Target, a bacterial glutaredoxin: MNHIEIYSTNQCPWCNRAKSLLQAKGLDYEEIDVSSDQARLVEMVERSGRRTVPQIFIDDIAIGGFNELSKLDLSEIKAKKSANDTHY

Starting antibody Fv, numbered sequentially along each chain: VH: EVQLVQSGAEVKKPGSSVKVSCKASGYDLTGSTLHWVRQAPGQSLEWIGYILTRFGTTDYNQKFKNRATLTVDNPTNTAYMELSSLRSEDTAFYYCVNRLGVDEYWGQGTLVTVSS VL: DIQLTQSPSTLSASVGDRVTITCRASESVGDIAGLNITWFQQKPGKAPKLLMYALFILQSGVPSRFSGSGSGTEFTLTISSLQPDDFATYYCQQDFDDTSSFGQGTKVEVK

Predicted structure:
């Protein structure tokens, strides 16, 4: 099962476009809000080498931002809601 | 040690093209973001574009979209910037810049001079 | 594209002075509250040196007398007590929508 992570902020139009694209494909993702969390912002830069949001990871592979995500064929990706959303 | 070594200075005529190389040593270029930046003598820095080396995906400053081409050759650990339809205004130092995590490495710069 | 304008273009100062350089964006860079603002130092004949990224995070080896702040369209680089090594040209940079631009530079020179 593929794991999708997105680093984002509260007021980020490109982050919203990236999330909408994933949602339209029926793909769940973990959102990491860096708006007021310097440790997670540094984590994003360290993992991606990039200093802007969004930054998307699929199975720990840095995809890039919306520009790169929009060019990928996501039809082979099988991401679900997180385990804590699966009842019980 | 981590280094980016660029090709030597070039003198070009207007209308021609130039291809500047940027060879990485001390690490594998794959999986990084490589930027290209230029600086005309006595002027500010100007961003040309980037390449994500793993996928070969690129994006460009709008000013250069129709003239610049960024590529990478992973087997030789070398990136390239090609600029076509050269004008005298393209005379500048051209730098490759690798952003590897929080670290940033700059090539030594390549002077491209465009004159008739 | 977002235009960055620095002020002043040239700044004359003495060792020990507090120096402030302003970078103004033509429109808000606010989706991370200016956290995509980067500052570089450049000395003649050398490639630029990264000072700080994400508005205020210092690069390793950069002295703590350098600090960054700002929000919206206006950002500042401050040198709390200017040292001889700090006479240089300073550039701000922004990344937005996976593109990038630089300010025109501020030269800090001996008074």

Every structure and binding outcome described here is a computational prediction, not a measurement.

## Candidate 1

Would light D31F with light Y53L bind more weakly than the starting sequence, or more strongly?

Result: More weakly, the prediction says. Light D31 in CDR-L1 originally rests against target Q11, and framework residue light Y53 against target V45 and R51. The candidate cannot be reliably placed on the target. Leucine may cover less surface than the tyrosine ring, though either replacement could be responsible. The starting sequence remains the parent sequence.

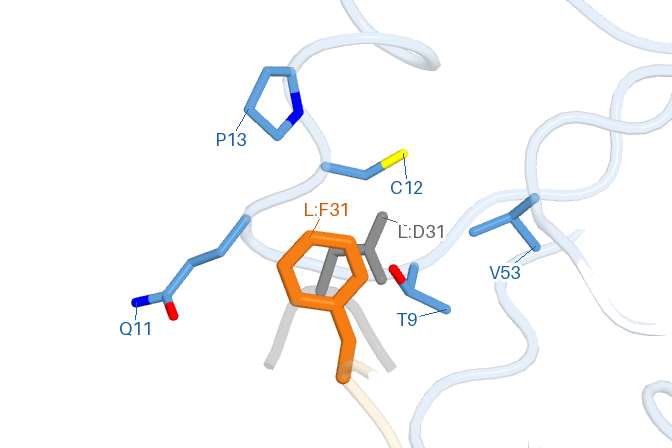
Light D31F near target Q11, with the old side chain gray, the new one orange and target residues blue. These views use one predicted model apiece and draw its polar contacts as dashes; the text follows the consensus of the predictions, so the two can differ.

## Candidate 2

How does heavy L52K with light G30L fare against the parent sequence?

Result: It is predicted to fare far worse. Heavy L52 in CDR-H2 lies against target E68, while light G30 in CDR-L1 grazes target Q11. Lysine could in principle pair with the glutamate, but no dependable complex emerges, leaving the cause unclear.

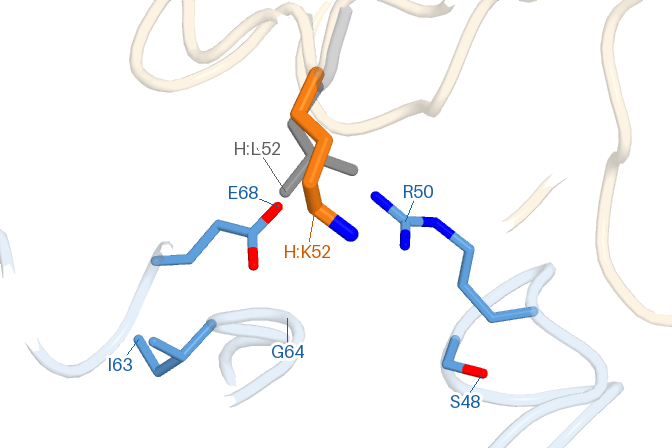
Heavy L52K near target R50, I63 and E68.

## Candidate 3

Do heavy T33D and heavy R54Q improve recognition of the target?

Result: No; predicted recognition is about the same. In CDR-H1, heavy D33 keeps threonine's contact with target R50 and adds a salt bridge. In CDR-H2, heavy Q54 skims target I61 as arginine did. Heavy Y50 and the heavy T58 backbone gain hydrogen bonds to target N67. The contacts do not explain the lack of benefit, and neither replacement is kept.

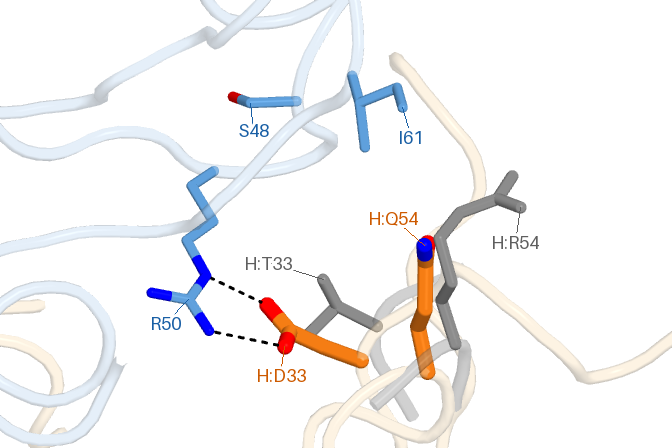
Heavy T33D and heavy R54Q with target S48, R50 and I61.

## Candidate 4

True or false: light N36S with light D95Y makes a weaker binder.

Result: True, modelled binding is far weaker. Light N36 in CDR-L1 sits at the edge of target R51 and T52, and light D95 in CDR-L3 meets that same threonine. A bulky tyrosine may suit this polar spot less than an acid does, but there is no trustworthy structure to check.

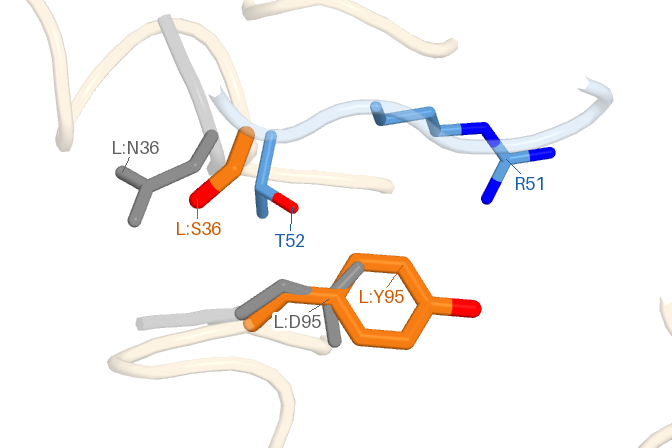
Light D95Y and light N36S beside target R51 and T52.

## Candidate 5

Would heavy R99H with heavy G101T weaken binding or strengthen it?

Result: It is expected to weaken it greatly. In the parent's CDR-H3, heavy R99 presses against target R51 despite their like charges, and heavy G101 brushes target V45, E46 and G49. The candidate has no convincing placement. Branched threonine may crowd the loop, outweighing any relief from repulsion.

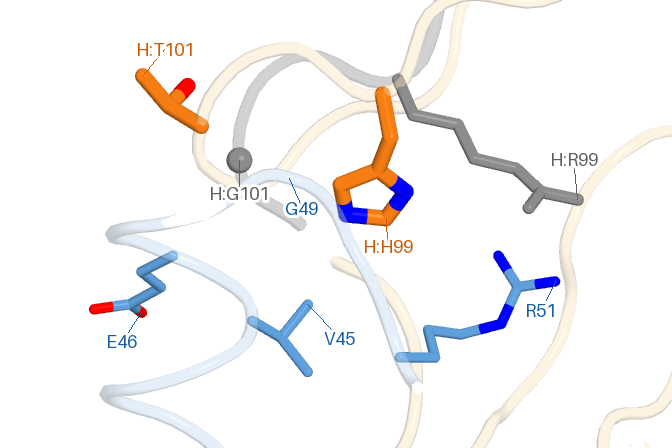
Heavy R99H and heavy G101T with target V45, E46, G49 and R51.

## Candidate 6

How does heavy E104D with light N36D fare?

Result: Far worse, by prediction. Heavy E104 in CDR-H3 forms a salt bridge with target R51, which light N36 only just reaches. The new contacts are uncertain. The shorter aspartate may fail to span the bridge, suggesting that an acid's position matters more than added negative charge.

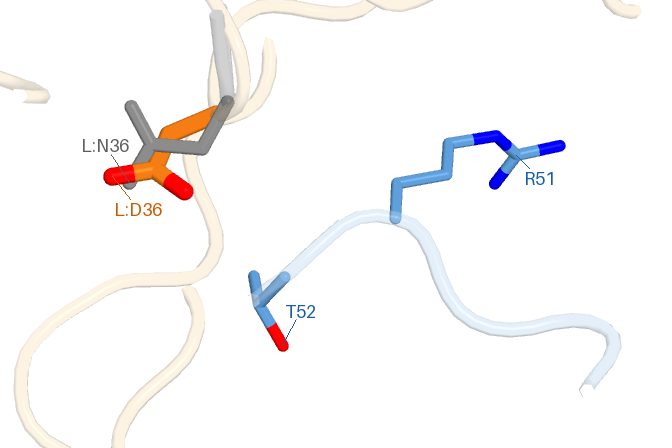
Light N36D beside target R51 and T52.

## Candidate 7

Does heavy R99Y with light D98S confer better recognition?

Result: No, computed recognition worsens sharply, with no reliable binding geometry. Tyrosine removes the positive charge beside target R51 but may fit poorly there. In CDR-L3, serine gives up light D98's salt bridge to target R50, along with its repulsion from target E68. These effects cannot be separated.

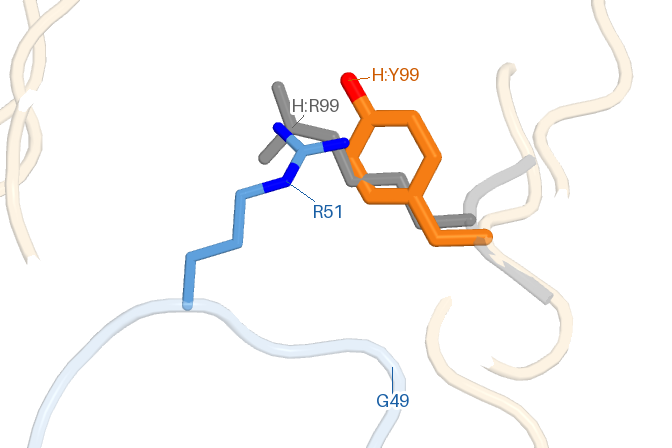
Heavy R99Y near target G49 and R51.

## Candidate 8

True or false: heavy G101S with light D97E weakens binding.

Result: False, predicted binding strengthens. Where glycine made only glancing contact, heavy S101 settles against target E46 and hydrogen-bonds to its backbone. In CDR-L3, light E97 loses aspartate's hydrogen bond to target W14 but still lies against it. It also reaches target G65 and F66 and hydrogen-bonds to the backbone of target F66 and N67.

The longer acid plausibly reaches backbone amides that compensate for its nearness to target E68. Heavy Y50 also gains contacts with target N67 and E68. Both replacements enter the parent sequence and share the credit.

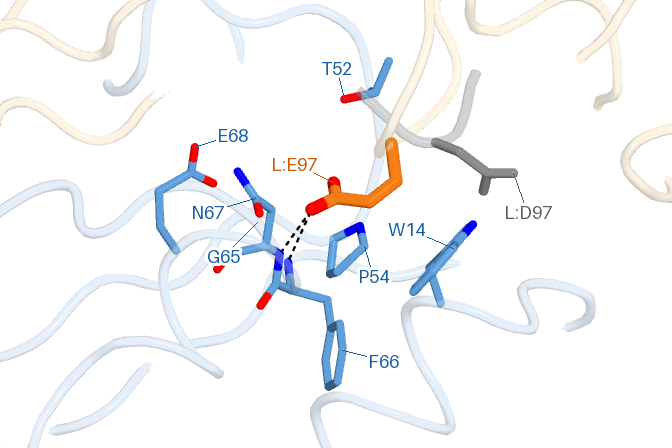
Light D97E among target W14, G65, F66, N67 and E68.

## Candidate 9

Would heavy S101F with light T38Y bind less tightly than the parent sequence, or more?

Result: Far less tightly, as modelled. Phenylalanine cannot reproduce serine's side-chain hydrogen bond to the target E46 backbone, and light T38 in CDR-L1 had only marginal contact with target R51. No credible complex is found, perhaps because the rings need more room than these sites offer.

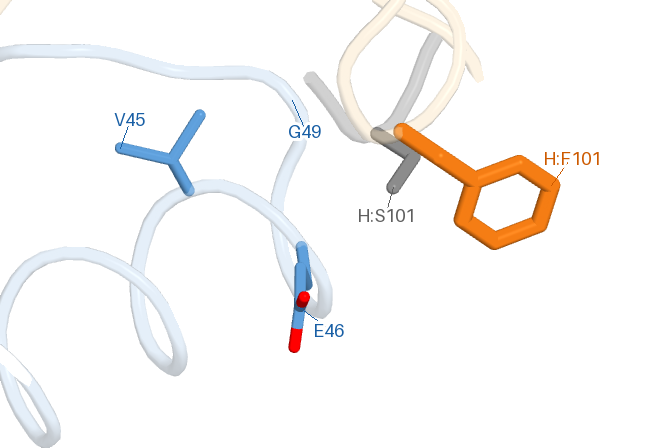
Heavy S101F laid onto the parent's pose, near target V45, E46 and G49.

## Candidate 10

How does light D31E with light F96Y compare with the parent sequence?

Result: It fares worse in the prediction. Light E31 contacts target Q11 as aspartate did. In CDR-L3, light F96 leans on target W14, whereas tyrosine finds no consistent partner. That is the visible change, but it need not be the cause.

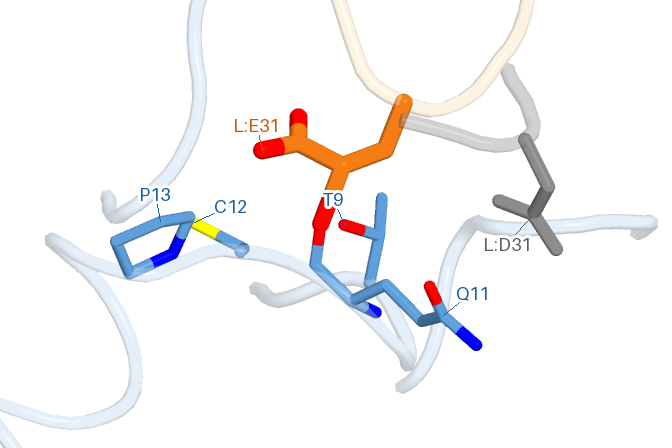
Light D31E near target T9, Q11, C12 and P13.

## Candidate 11

Do light D95E and light F96E improve recognition?

Result: Yes, predicted recognition improves greatly. Light E95 trades aspartate's packing against target T52 for faint contact with target R51 and T52. Light E96 leaves target W14 and just reaches target T52, while light D31 gains contact with target C12.

These contacts do not explain so large a gain, although extra negative charge may complement target R50 and R51. Contact between light position 96 and target W14 is evidently dispensable, so its loss alone is a poor explanation for candidate 10. Both replacements are carried forward.

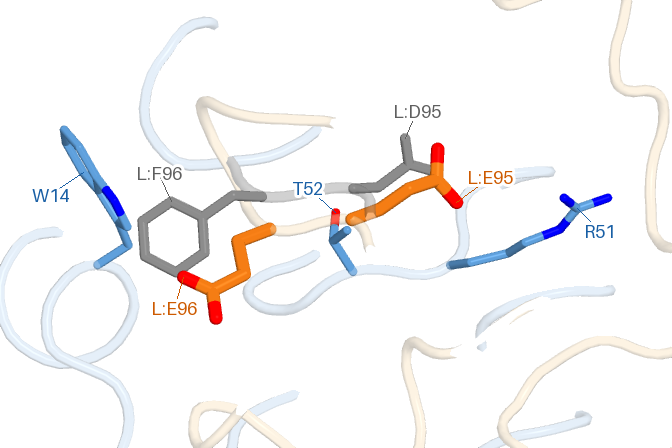
Light D95E and light F96E with target W14, R51 and T52.

## Candidate 12

True or false: light L35G with light Y53K reduces affinity.

Result: True, expected affinity falls steeply, and the binding geometry is unresolved. Glycine removes the CDR-L1 side chain that covers target L41. Lysine replaces the ring lying against target V45 and R51 with a positive charge. Lost hydrophobic packing and new repulsion are both plausible causes.

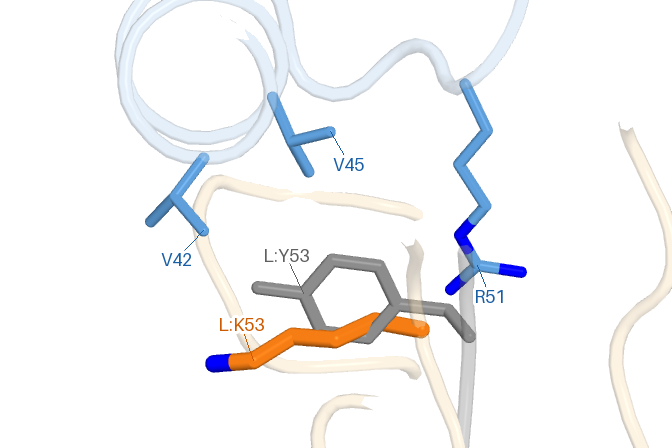
Light Y53K laid onto the parent's pose, near target V42, V45 and R51.

## Candidate 13

Would heavy S101N with light T38D give weaker or stronger binding?

Result: Much weaker, according to the prediction. Light D38 gains a salt bridge to target R51, and light I57 and E95 gain packing. However, heavy N101 touches target E46 without serine's hydrogen bond, and light D31 and I32 lose contacts with target T9, C12 and V53. The new bridge apparently cannot offset these losses.

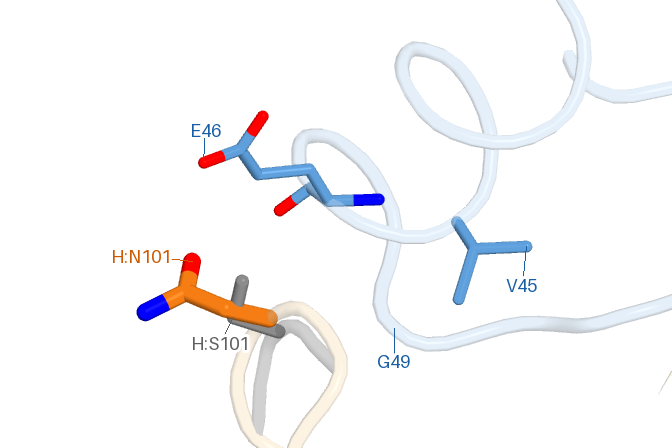
Heavy S101N beside target V45, E46 and G49.

## Candidate 14

Briefly, how does heavy S101T with heavy E104A fare?

Result: It is computed to fare far worse, with no dependable placement. Alanine cannot keep heavy E104's salt bridge to target R51. Threonine retains a hydroxyl, but its extra methyl may hinder bonding to the target E46 backbone.

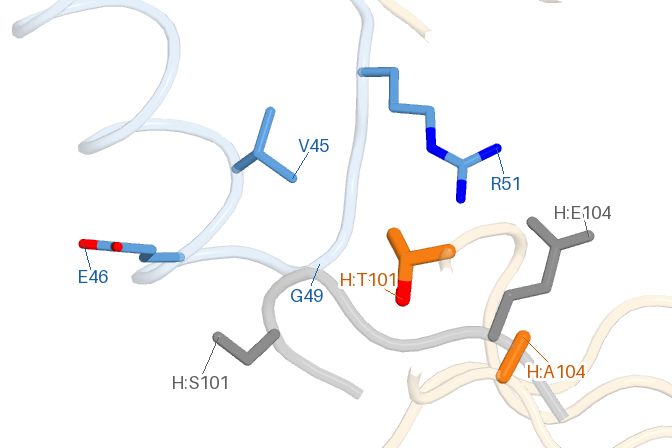
Heavy S101T and heavy E104A with target V45, E46, G49 and R51.

## Candidate 15

Does heavy Y50R with heavy F55I improve recognition?

Result: No, modelled recognition worsens. In CDR-H2, heavy Y50 hydrogen-bonds to target R50, N67 and E68. Arginine exchanges this network for a salt bridge to target E68 and a like-charge approach to target R50, probably a poor trade. Heavy I55 meets target E68 and L72, where phenylalanine met target I63. Neighbouring heavy residues gain contacts, but heavy T58, light D31 and light I32 lose links to target N67, T9 and V53, respectively.

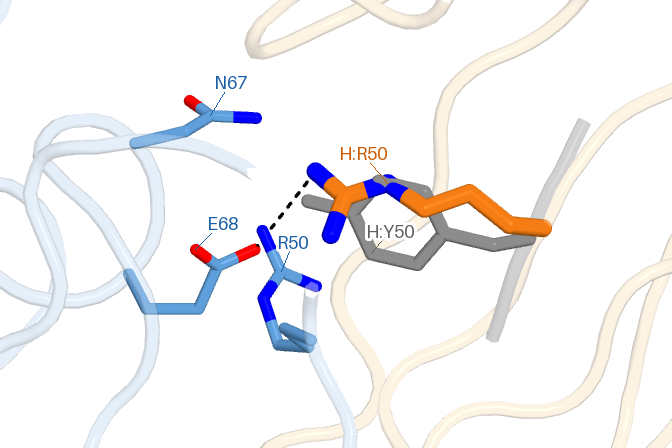
Heavy Y50R among target R50, N67 and E68.

## Candidate 16

True or false: heavy L52Y with heavy R99Q makes a weaker binder.

Result: False, it is predicted to make a stronger one. Heavy Y52 keeps leucine's contact with target E68 and extends to target A62, hydrogen-bonding to its backbone. Neutral heavy Q99 only skirts target G49, R50 and R51, presumably easing arginine's repulsion. Heavy T33 takes over from heavy Y50 in hydrogen-bonding to target R50, and heavy R54 engages target I61 and the A62 backbone. Either replacement may drive the gain, and both are kept.

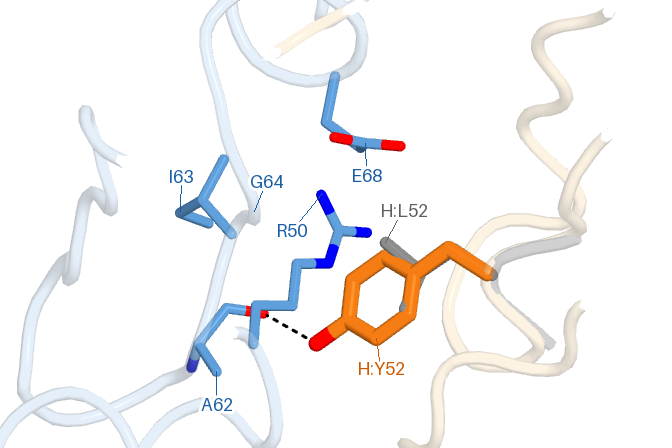
Heavy L52Y near target A62, I63 and E68.

## The resulting design

Candidate 16 is the best overall and is predicted to bind far better than the start. It carries heavy L52Y, R99Q and G101S, with light D95E, F96E and D97E.

Its sequence: VH: EVQLVQSGAEVKKPGSSVKVSCKASGYDLTGSTLHWVRQAPGQSLEWIGYIYTRFGTTDYNQKFKNRATLTVDNPTNTAYMELSSLRSEDTAFYYCVNQLSVDEYWGQGTLVTVSS VL: DIQLTQSPSTLSASVGDRVTITCRASESVGDIAGLNITWFQQKPGKAPKLLMYALFILQSGVPSRFSGSGSGTEFTLTISSLQPDDFATYYCQQEEEDTSSFGQGTKVEVK

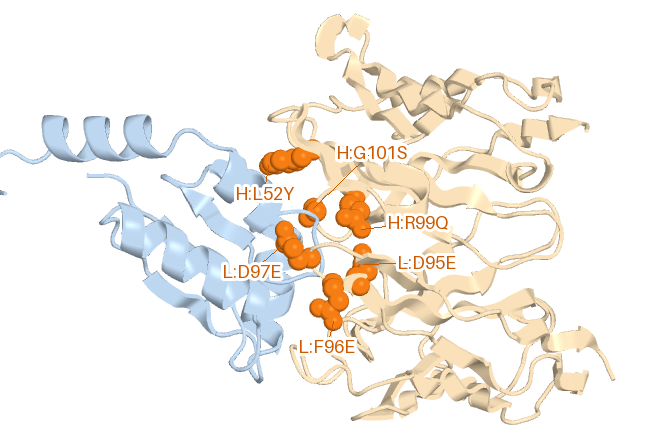
The whole final complex, with the target pale blue, the binder pale orange and side chains that differ from the start as orange spheres.

## What the predictions favor

Because replacements come in pairs, preferences at single positions are inferences. Around target R50 and R51, the predictions favor glutamates at heavy 104, light 95 and light 96, the first two forming salt bridges to target R51 in the final model. Neutral glutamine appears to suit heavy 99.

They also favor side chains that hydrogen-bond to the target's backbone: serine at heavy 101 for target E46, glutamate at light 97 for target F66 and N67, and tyrosine at heavy 52 for target A62. Uncharged heavy Y50 suits the space between target R50 and E68, while light L35, light Y53 and heavy F55 provide hydrophobic cover for target L41, V45 and I63, respectively.

The predictions argue against anything larger than serine at heavy 101, rings at heavy 99 or light 95, shortening heavy E104, stripping away that hydrophobic cover, and placing positive charge beside target R50 or R51. Added acid is not enough in itself: candidates with aspartate at heavy 33, light 36 or light 38 bring no predicted gain, even when a new salt bridge forms.